Substitutions in a nanobody against a bacterial NADP oxidoreductase

The nanobody (VHH) covers a patch of a bacterial NADP oxidoreductase made of helices, neighbouring strands and a loop. The surface is rich in acidic side chains and arginines, with a few nonpolar residues among them. All structures here are computed, as is every effect on binding, and none is measured.

Target sequence: MVIDPSNPIGPDGHGGYTNTLPADRSAASVLAALLPAGAHFVKAFGTLGAEALGSAANRPSGRAVLFYATDDDDAAETVERLIIASGFDPVEAGGIDAAGRLELMRGDLHQNGGLGGKLLNADEARAAL

Starting binder sequence: QVQLQESGGGLVQAGGSLRLSCAASGRISSRYAMGWFRKAPGKEREFVAAIYLLVDEIYYADSVKGRFAFSRDNAKNTVYLQMNSLKPEDTAVYYCVAGLYQYLIRTARDDEGYWGQGTQVTVSS

Structure prediction before any mutation:
Amino acid sequence: MVIDPSNPIGPDGHGGYTNTLPADRSAASVLAALLPAGAHFVKAFGTLGAEALGSAANRPSGRAVLFYATDDDDAAETVERLIIASGFDPVEAGGIDAAGRLELMRGDLHQNGGLGGKLLNADEARAAL
Amino acid sequence: QVQLQESGGGLVQAGGSLRLSCAASGRISSRYAMGWFRKAPGKEREFVAAIYLLVDEIYYADSVKGRFAFSRDNAKNTVYLQMNSLKPEDTAVYYCVAGLYQYLIRTARDDEGYWGQGTQVTVSS
């Protein structure tokens, strides 16, 4: 199974970042197309900033959500176990065609994109889908 | 196909107890939650309690924590809800449900799971 946590961004030359892919493509869709037939692929673990992954695991007030996207039920089962074990609540955002929502710069389900720095609980995550 | 059969409802005095049972037939995905929603007249259907089968974690609505106890018998494919310290506001039709965890434990969408026919619980004051 291949897990893609990547974001399609690179330096803009001014101390910031810009998208490295066209608006109609995601890093997940590009990577999935490169895999051999029958490979199990999931977009996961890239929607939270590094600080949140380290500091918000097992929040006492309730687990923060980690979104994932896959077309593969076996991959979904495995990544749900990994997300729970990491101290987060799993929410499937959809298939690989939804993976752009999980990626910087402005993915609406990325913590540092459309979520404006927020961590969501499961109810908030469901409302955002 | 999953079919769910509830039992154990009835009439009870306030402060009393009931035990609900739900037997599942058919294959239940490990990604499912299995549990209970309730519908009172004039109110929206609300979450009561469920188990996330993949990790065996149990969740309760705040309104029932400390009064209701959820359990499961894996060998019989059956879940139970022990309802103690019952109040008149617990009066409802209780539905057993099974479906994907992320949809089931938070909302009462009919198209996101399998639902039993319901069992009436009436708590008299």

Numbering runs sequentially along each chain and follows no antibody scheme. Each trial is made on, and compared with, the best design so far, called the baseline.

Trial 1 changes binder tyrosine 52 to histidine in CDR2. The tyrosine hydrogen bonds to target Glu80 and rests against Ile84. Predicted binding is far weaker, and the baseline stays. The variant cannot be placed reliably, so its contacts are unknown, but the shorter, more polar histidine may be unable to serve both partners.

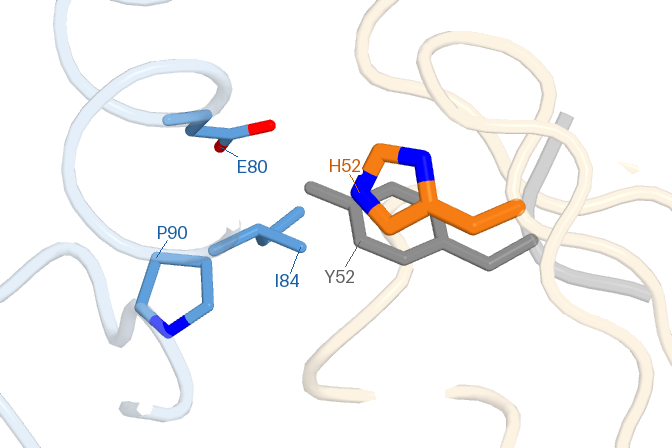
Tyrosine 52 to histidine, with the old side chain in gray, the new one in orange, and target Glu80, Ile84 and Pro90 in blue. These views use one predicted model apiece and draw its polar contacts as dashes; only those that persist from model to model count as bonds in the text.

Trial 2 changes serine 30 to phenylalanine in CDR1, where the serine hydrogen bonds to target Glu77. The variant comes out behind in the prediction and is dropped. Its position on the target is uncertain. A bulky ring with no hydroxyl is plausibly a poor neighbour for the carboxylate.

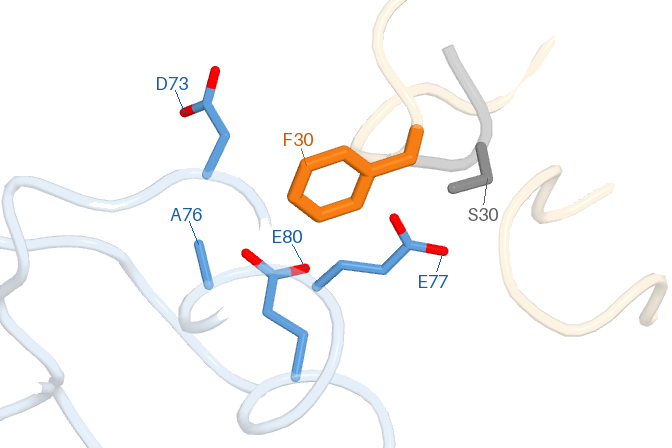
Serine 30 to phenylalanine, with target Asp73, Ala76, Glu77 and Glu80.

Trial 3 changes arginine 106 to leucine in CDR3. The arginine forms a salt bridge with target Asp89 and lies against Ala122 and Asp123. Predicted binding is about the same, so the baseline stands. Leucine touches Asp89 and Ala122, while binder Tyr101 gains contact with target Pro90 and binder Thr107 with Ala122. These gains may offset the losses, which include the salt bridge from binder Glu57 to target Arg63.

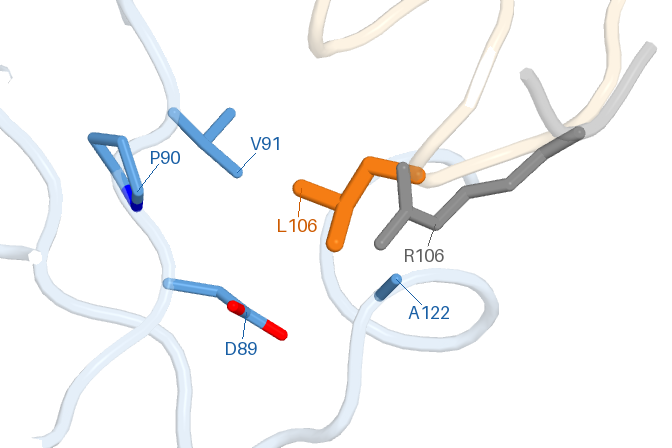
Arginine 106 to leucine, with the old binder laid onto the new pose beside target Asp89, Pro90, Val91 and Ala122.

Trial 4 changes tyrosine 52 to isoleucine, replacing the CDR2 ring that meets target Glu80 and Ile84. This design falls far behind in the prediction and is discarded. No dependable complex emerges. Together with the histidine result, this suggests that the site needs tyrosine's combination of reach, nonpolar surface and hydroxyl.

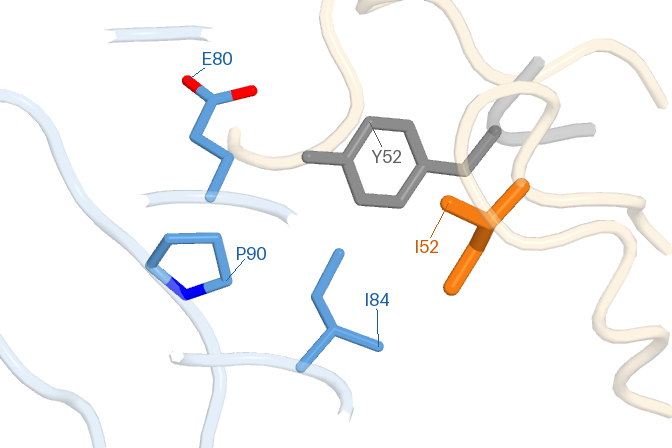
Tyrosine 52 to isoleucine, with target Glu80, Ile84 and Pro90.

Trial 5 changes arginine 106 to glycine, removing the CDR3 side chain that pairs with target Asp89 and touches Ala122 and Asp123. Predicted binding is stronger, and the variant becomes the baseline. Glycine only grazes target Ala122, Asp123 and Arg126, but binder Tyr101 gains contact with target Ile84 and Pro90, and binder Ile105 with Asp89. The extra room or backbone freedom probably lets the rest of the loop settle against the surface.

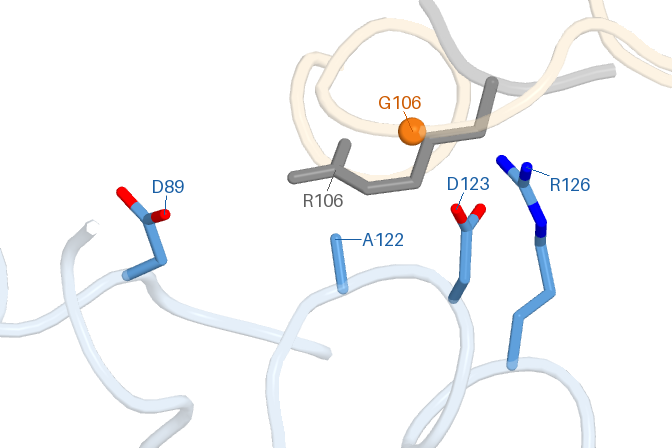
Arginine 106 to glycine, with target Asp89, Ala122, Asp123 and Arg126.

Trial 6 changes glycine 106 to lysine, where the binder lightly brushes target Ala122, Asp123 and Arg126. The lysine variant comes out behind in the prediction, so glycine stays. Lysine finds no lasting partner, binder Ile105 leaves target Asp89 and Ala122, and the backbone of binder Tyr103 loses its hydrogen bond to Arg126. The long side chain seems to disturb the fit that glycine allows.

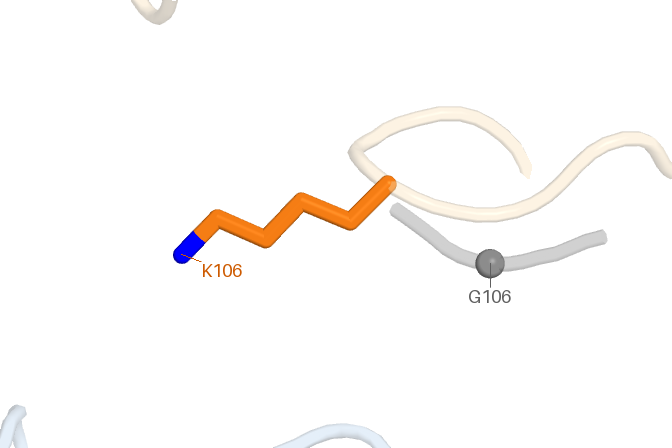
Glycine 106 to lysine, with the old binder laid onto the new pose and no target residue close enough to draw.

Trial 7 changes glutamine 102 to arginine in CDR3. The glutamine lies along target Val91 and Glu92 and hydrogen bonds to the Glu92 backbone. Predicted binding is much weaker, and glutamine is kept. The modelled complex is too uncertain to interpret. Despite the nearby acid, arginine may lack the size and geometry to bond with this strand as the amide does.

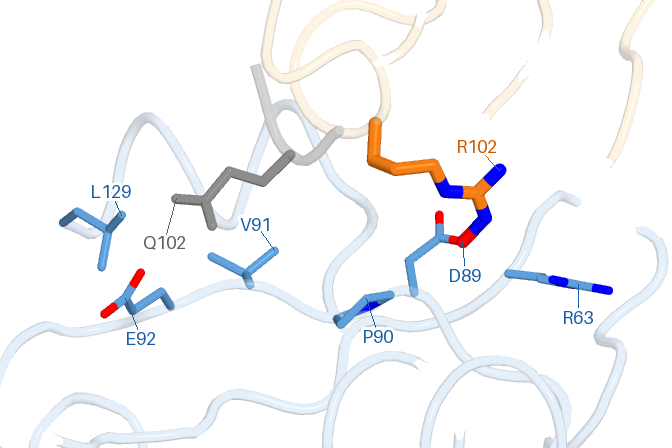
Glutamine 102 to arginine, with target residues including Asp89, Pro90, Val91 and Glu92.

Trial 8 changes tyrosine 101 to methionine in CDR3. The tyrosine covers target Ile84, Asp89 and Pro90 and hydrogen bonds to Asp89. The prediction puts the variant far behind, and it is set aside. There is no trustworthy placement to inspect, though losing both the flat ring and its hydroxyl is a likely cause.

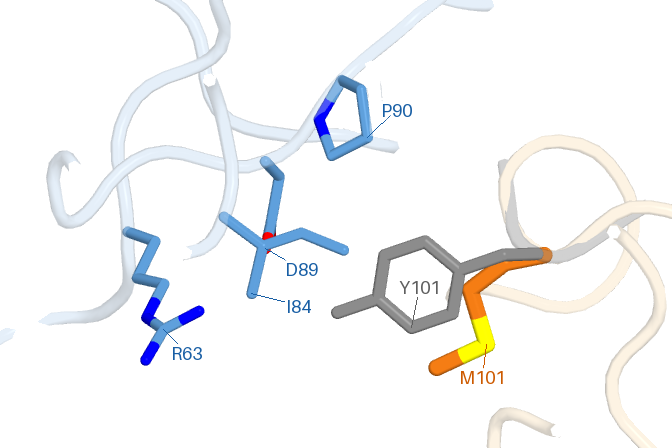
Tyrosine 101 to methionine, with target Arg63, Ile84, Asp89 and Pro90.

Trial 9 changes glutamate 112 to aspartate in CDR3. The glutamate leans on target Arg126 and forms a salt bridge with it. Aspartate comes out ahead in the prediction and joins Gly106 in the baseline. The salt bridge persists, binder Tyr103 now rests on Arg126, and binder Tyr59 hydrogen bonds to target Arg63, although the backbones of binder Tyr103 and Thr107 lose their bonds to Arg126. The shorter acid may hold the same charge pair in a geometry that better suits its neighbours.

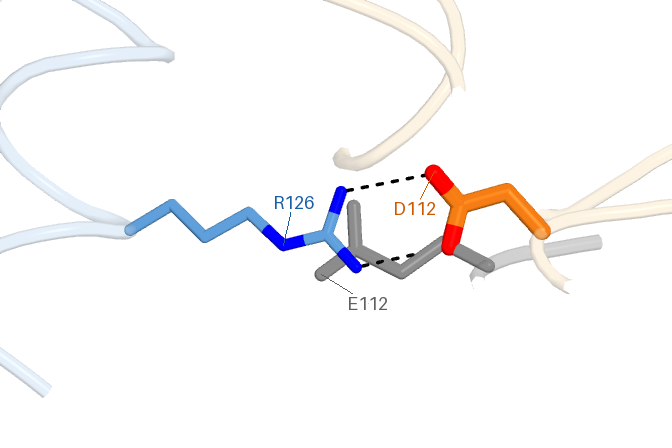
Glutamate 112 to aspartate, with target Arg126.

Trial 10 changes leucine 54 to valine in CDR2. The leucine sits against Glu77, Glu80 and Arg81 on a target helix, and its backbone hydrogen bonds to Arg81. Binding is predicted to be far weaker, so leucine remains. Valine keeps the Glu77 and Arg81 contacts but misses Glu80. Binder Tyr52 loses target Glu80 and Ile84, and binder Glu57 loses target Arg63, suggesting that the shorter side chain unsettles much of CDR2.

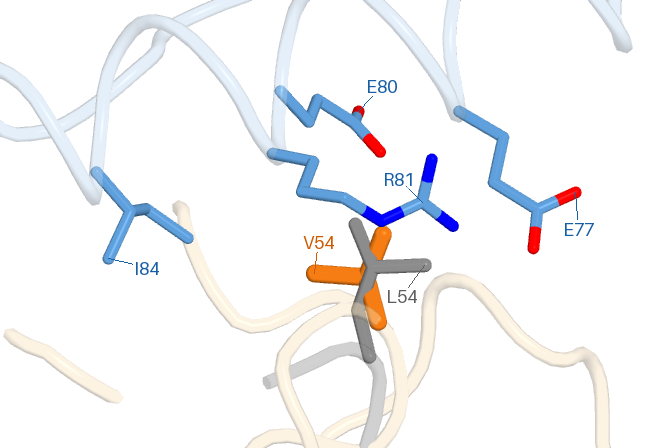
Leucine 54 to valine, with target Glu77, Glu80, Arg81 and Ile84.

Trial 11 changes tyrosine 59 to tryptophan in CDR2, where the tyrosine hydrogen bonds to target Arg63. The result is stronger predicted binding, and Trp59 is carried forward with Gly106 and Asp112. Tryptophan makes no consistent contact with the target, and Arg63 now hydrogen bonds to binder Tyr101. That change of partner may help, but the contacts do not fully explain the gain.

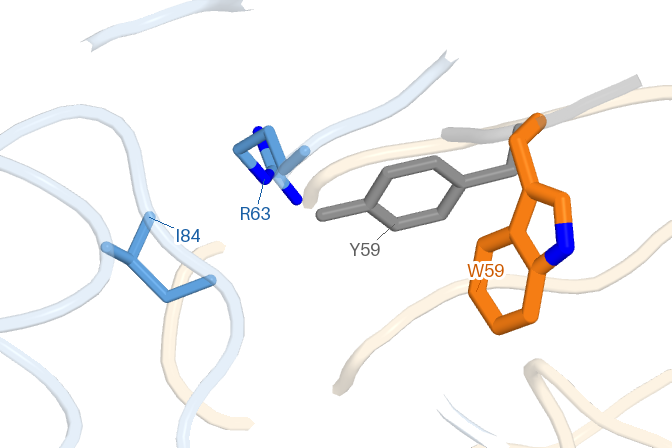
Tyrosine 59 to tryptophan, with target Arg63 and Ile84.

Trial 12 changes isoleucine 105 to tyrosine in CDR3. The isoleucine fits against target Asp89 and Ala122. Predicted binding is weaker, and the baseline holds. Tyrosine retains only the Asp89 contact, while binder Val55 parts from target Arg81 and binder Tyr101 from target Ile84. The larger ring probably fits this space less well and shifts the binder.

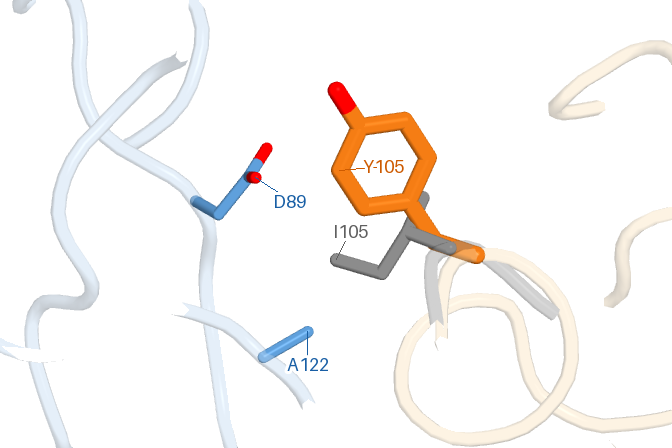
Isoleucine 105 to tyrosine, with target Asp89 and Ala122.

Trial 13 changes threonine 107 to asparagine in CDR3. The threonine hydrogen bonds to target Asp123 through both backbone and side chain. The designs come out about level in the prediction, and threonine is retained. Asparagine preserves those bonds and also lies against Asp123, so either small polar residue appears able to serve this carboxylate.

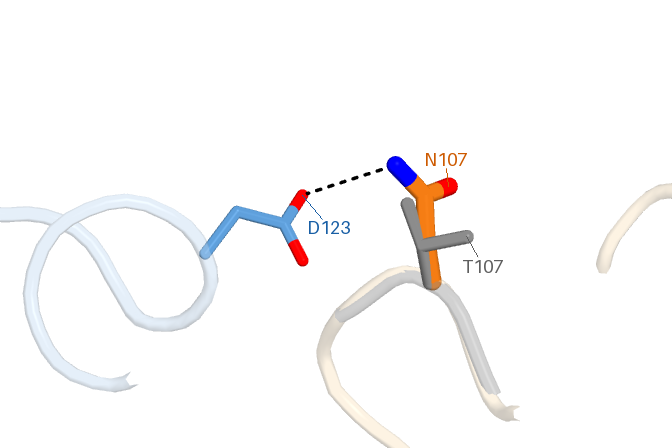
Threonine 107 to asparagine, with target Asp123.

Trial 14 changes tyrosine 101 to arginine. This CDR3 tyrosine now hydrogen bonds to target Arg63 and Asp89 while covering Ile84, Asp89 and Pro90. Arginine comes out behind in the prediction and is not adopted. It forms a salt bridge with Asp89 but brings positive charge close to Arg63, and binder Val55 loses target Arg81 and Ile84. The salt bridge apparently cannot make up for the repulsion and the missing ring.

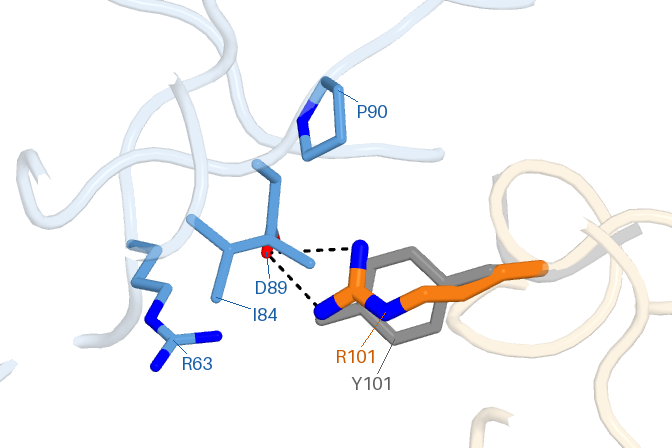
Tyrosine 101 to arginine, with target Arg63, Ile84, Asp89 and Pro90.

Trial 15 changes leucine 54 to glycine, removing the CDR2 side chain that spans target Glu77, Glu80 and Arg81. Predicted binding weakens sharply, leaving the baseline in place. Only the backbone bond to Arg81 survives at this position. Binder Val55 leaves target Ile84, and binder Tyr101 loses its bond to target Arg63. As with valine, too little bulk here seems to loosen contacts elsewhere.

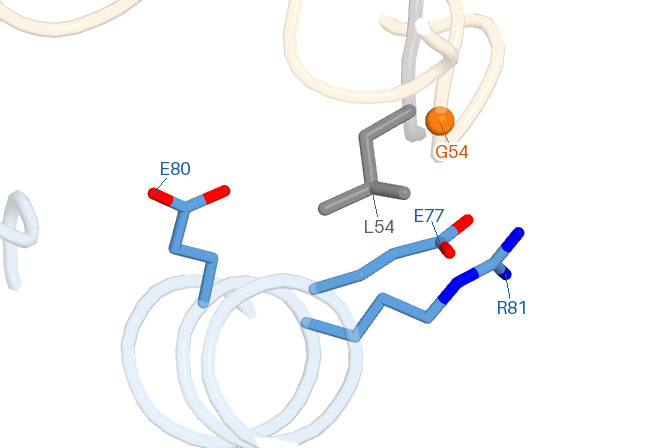
Leucine 54 to glycine, with target Glu77, Glu80 and Arg81.

Trial 16 changes glutamine 102 to lysine. In this baseline the CDR3 glutamine touches target Val91 and hydrogen bonds to the Glu92 backbone. The variant lands far behind in the prediction and is dropped. Lysine still meets Val91 but lacks the backbone bond, and binder Arg31 and Leu54 no longer rest on target Glu80. Like the arginine result, this suggests that the strand favors an amide over a long cation.

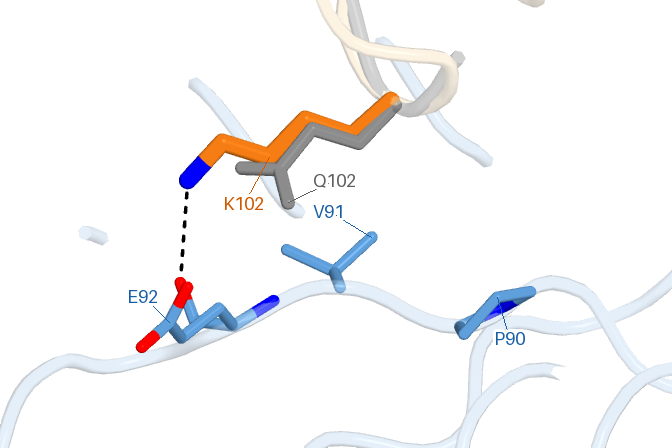
Glutamine 102 to lysine, with target Pro90, Val91 and Glu92.

Trial 17 changes tyrosine 103 to lysine in CDR3, where the tyrosine lies against target Arg126. Predicted binding is essentially unchanged, and the baseline keeps tyrosine. Lysine places its positive charge near Arg126 without evident cost. The contacts do not explain this tolerance, though a flexible side chain might ease the repulsion.

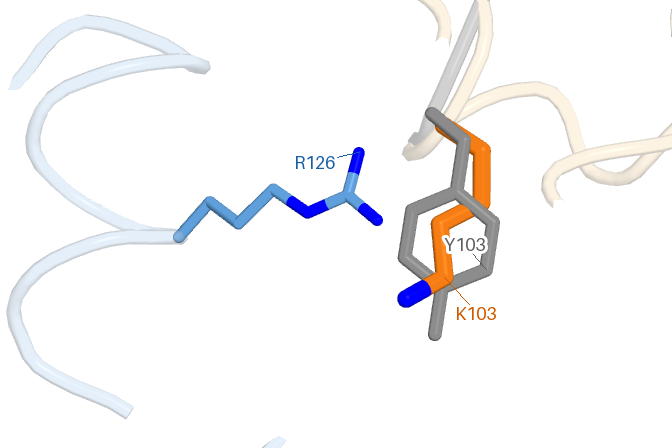
Tyrosine 103 to lysine, with target Arg126.

Trial 18 changes leucine 54 to glutamine, at the CDR2 position that touches target Glu77, Glu80 and Arg81. The design comes out far behind in the prediction, and leucine stays. Glutamine touches Glu77 and hydrogen bonds to Arg81 but misses Glu80, while binder Val55 and Tyr101 lose contacts as they do with glycine. Every replacement at this position loses the Glu80 contact, which points to leucine's nonpolar shape as the useful feature. Each also gains a salt bridge from binder Arg31 to target Asp73, which apparently does not compensate.

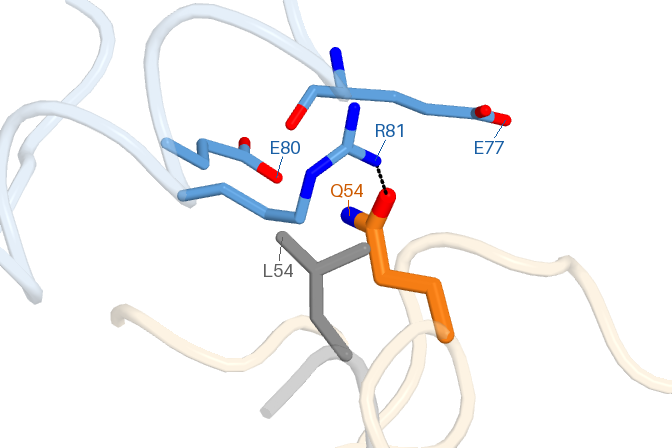
Leucine 54 to glutamine, with target Glu77, Glu80 and Arg81.

The best design combines arginine 106 to glycine, glutamate 112 to aspartate and tyrosine 59 to tryptophan. It comes out far ahead of the starting binder in the prediction, and its interface is modelled with confidence.

Final binder sequence: QVQLQESGGGLVQAGGSLRLSCAASGRISSRYAMGWFRKAPGKEREFVAAIYLLVDEIWYADSVKGRFAFSRDNAKNTVYLQMNSLKPEDTAVYYCVAGLYQYLIGTARDDDGYWGQGTQVTVSS

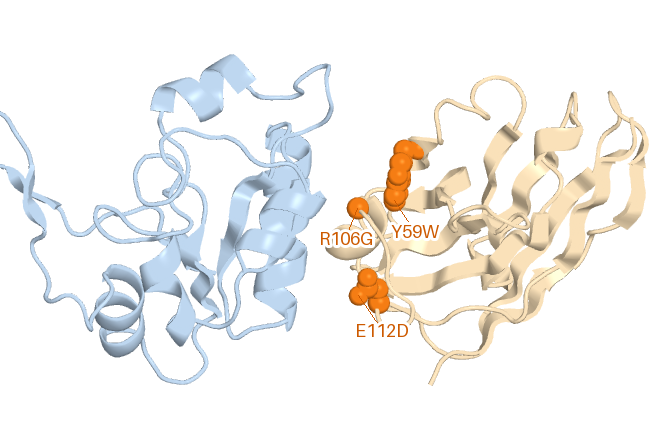
The whole final complex, with the target in pale blue, the binder in pale orange and the side chains that differ from the start as orange spheres.

Along the target helix from Glu77 to Ile84, the predictions favor a binder that combines nonpolar bulk with hydroxyl groups: Leu54 against Glu77, Glu80 and Arg81, Tyr52 reaching Glu80 and Ile84, and the small Ser30 bonded to Glu77. Along the target strand from Asp89 to Glu92, they favor the ring and hydroxyl of binder Tyr101, the amide of Gln102 and the compact, nonpolar Ile105. Salt bridges from binder Arg31 to target Glu80 and Glu92, and from binder Glu57 to target Arg63, also appear in the final model, although no trial tests them.

Near target Asp123 and Arg126, the predictions favor glycine at binder position 106 and a short acid at 112, and they accept threonine or asparagine at 107 and tyrosine or lysine at 103. Tryptophan is favored at binder position 59, apparently for an indirect effect. They argue against shrinking Leu54 or making it polar, replacing Tyr52 or Tyr101, and putting large rings at 30 or 105. They also discourage adding positive charge at 101, 102 or 106 merely because the target has acids nearby, since shape and hydrogen bond geometry seem to matter more there.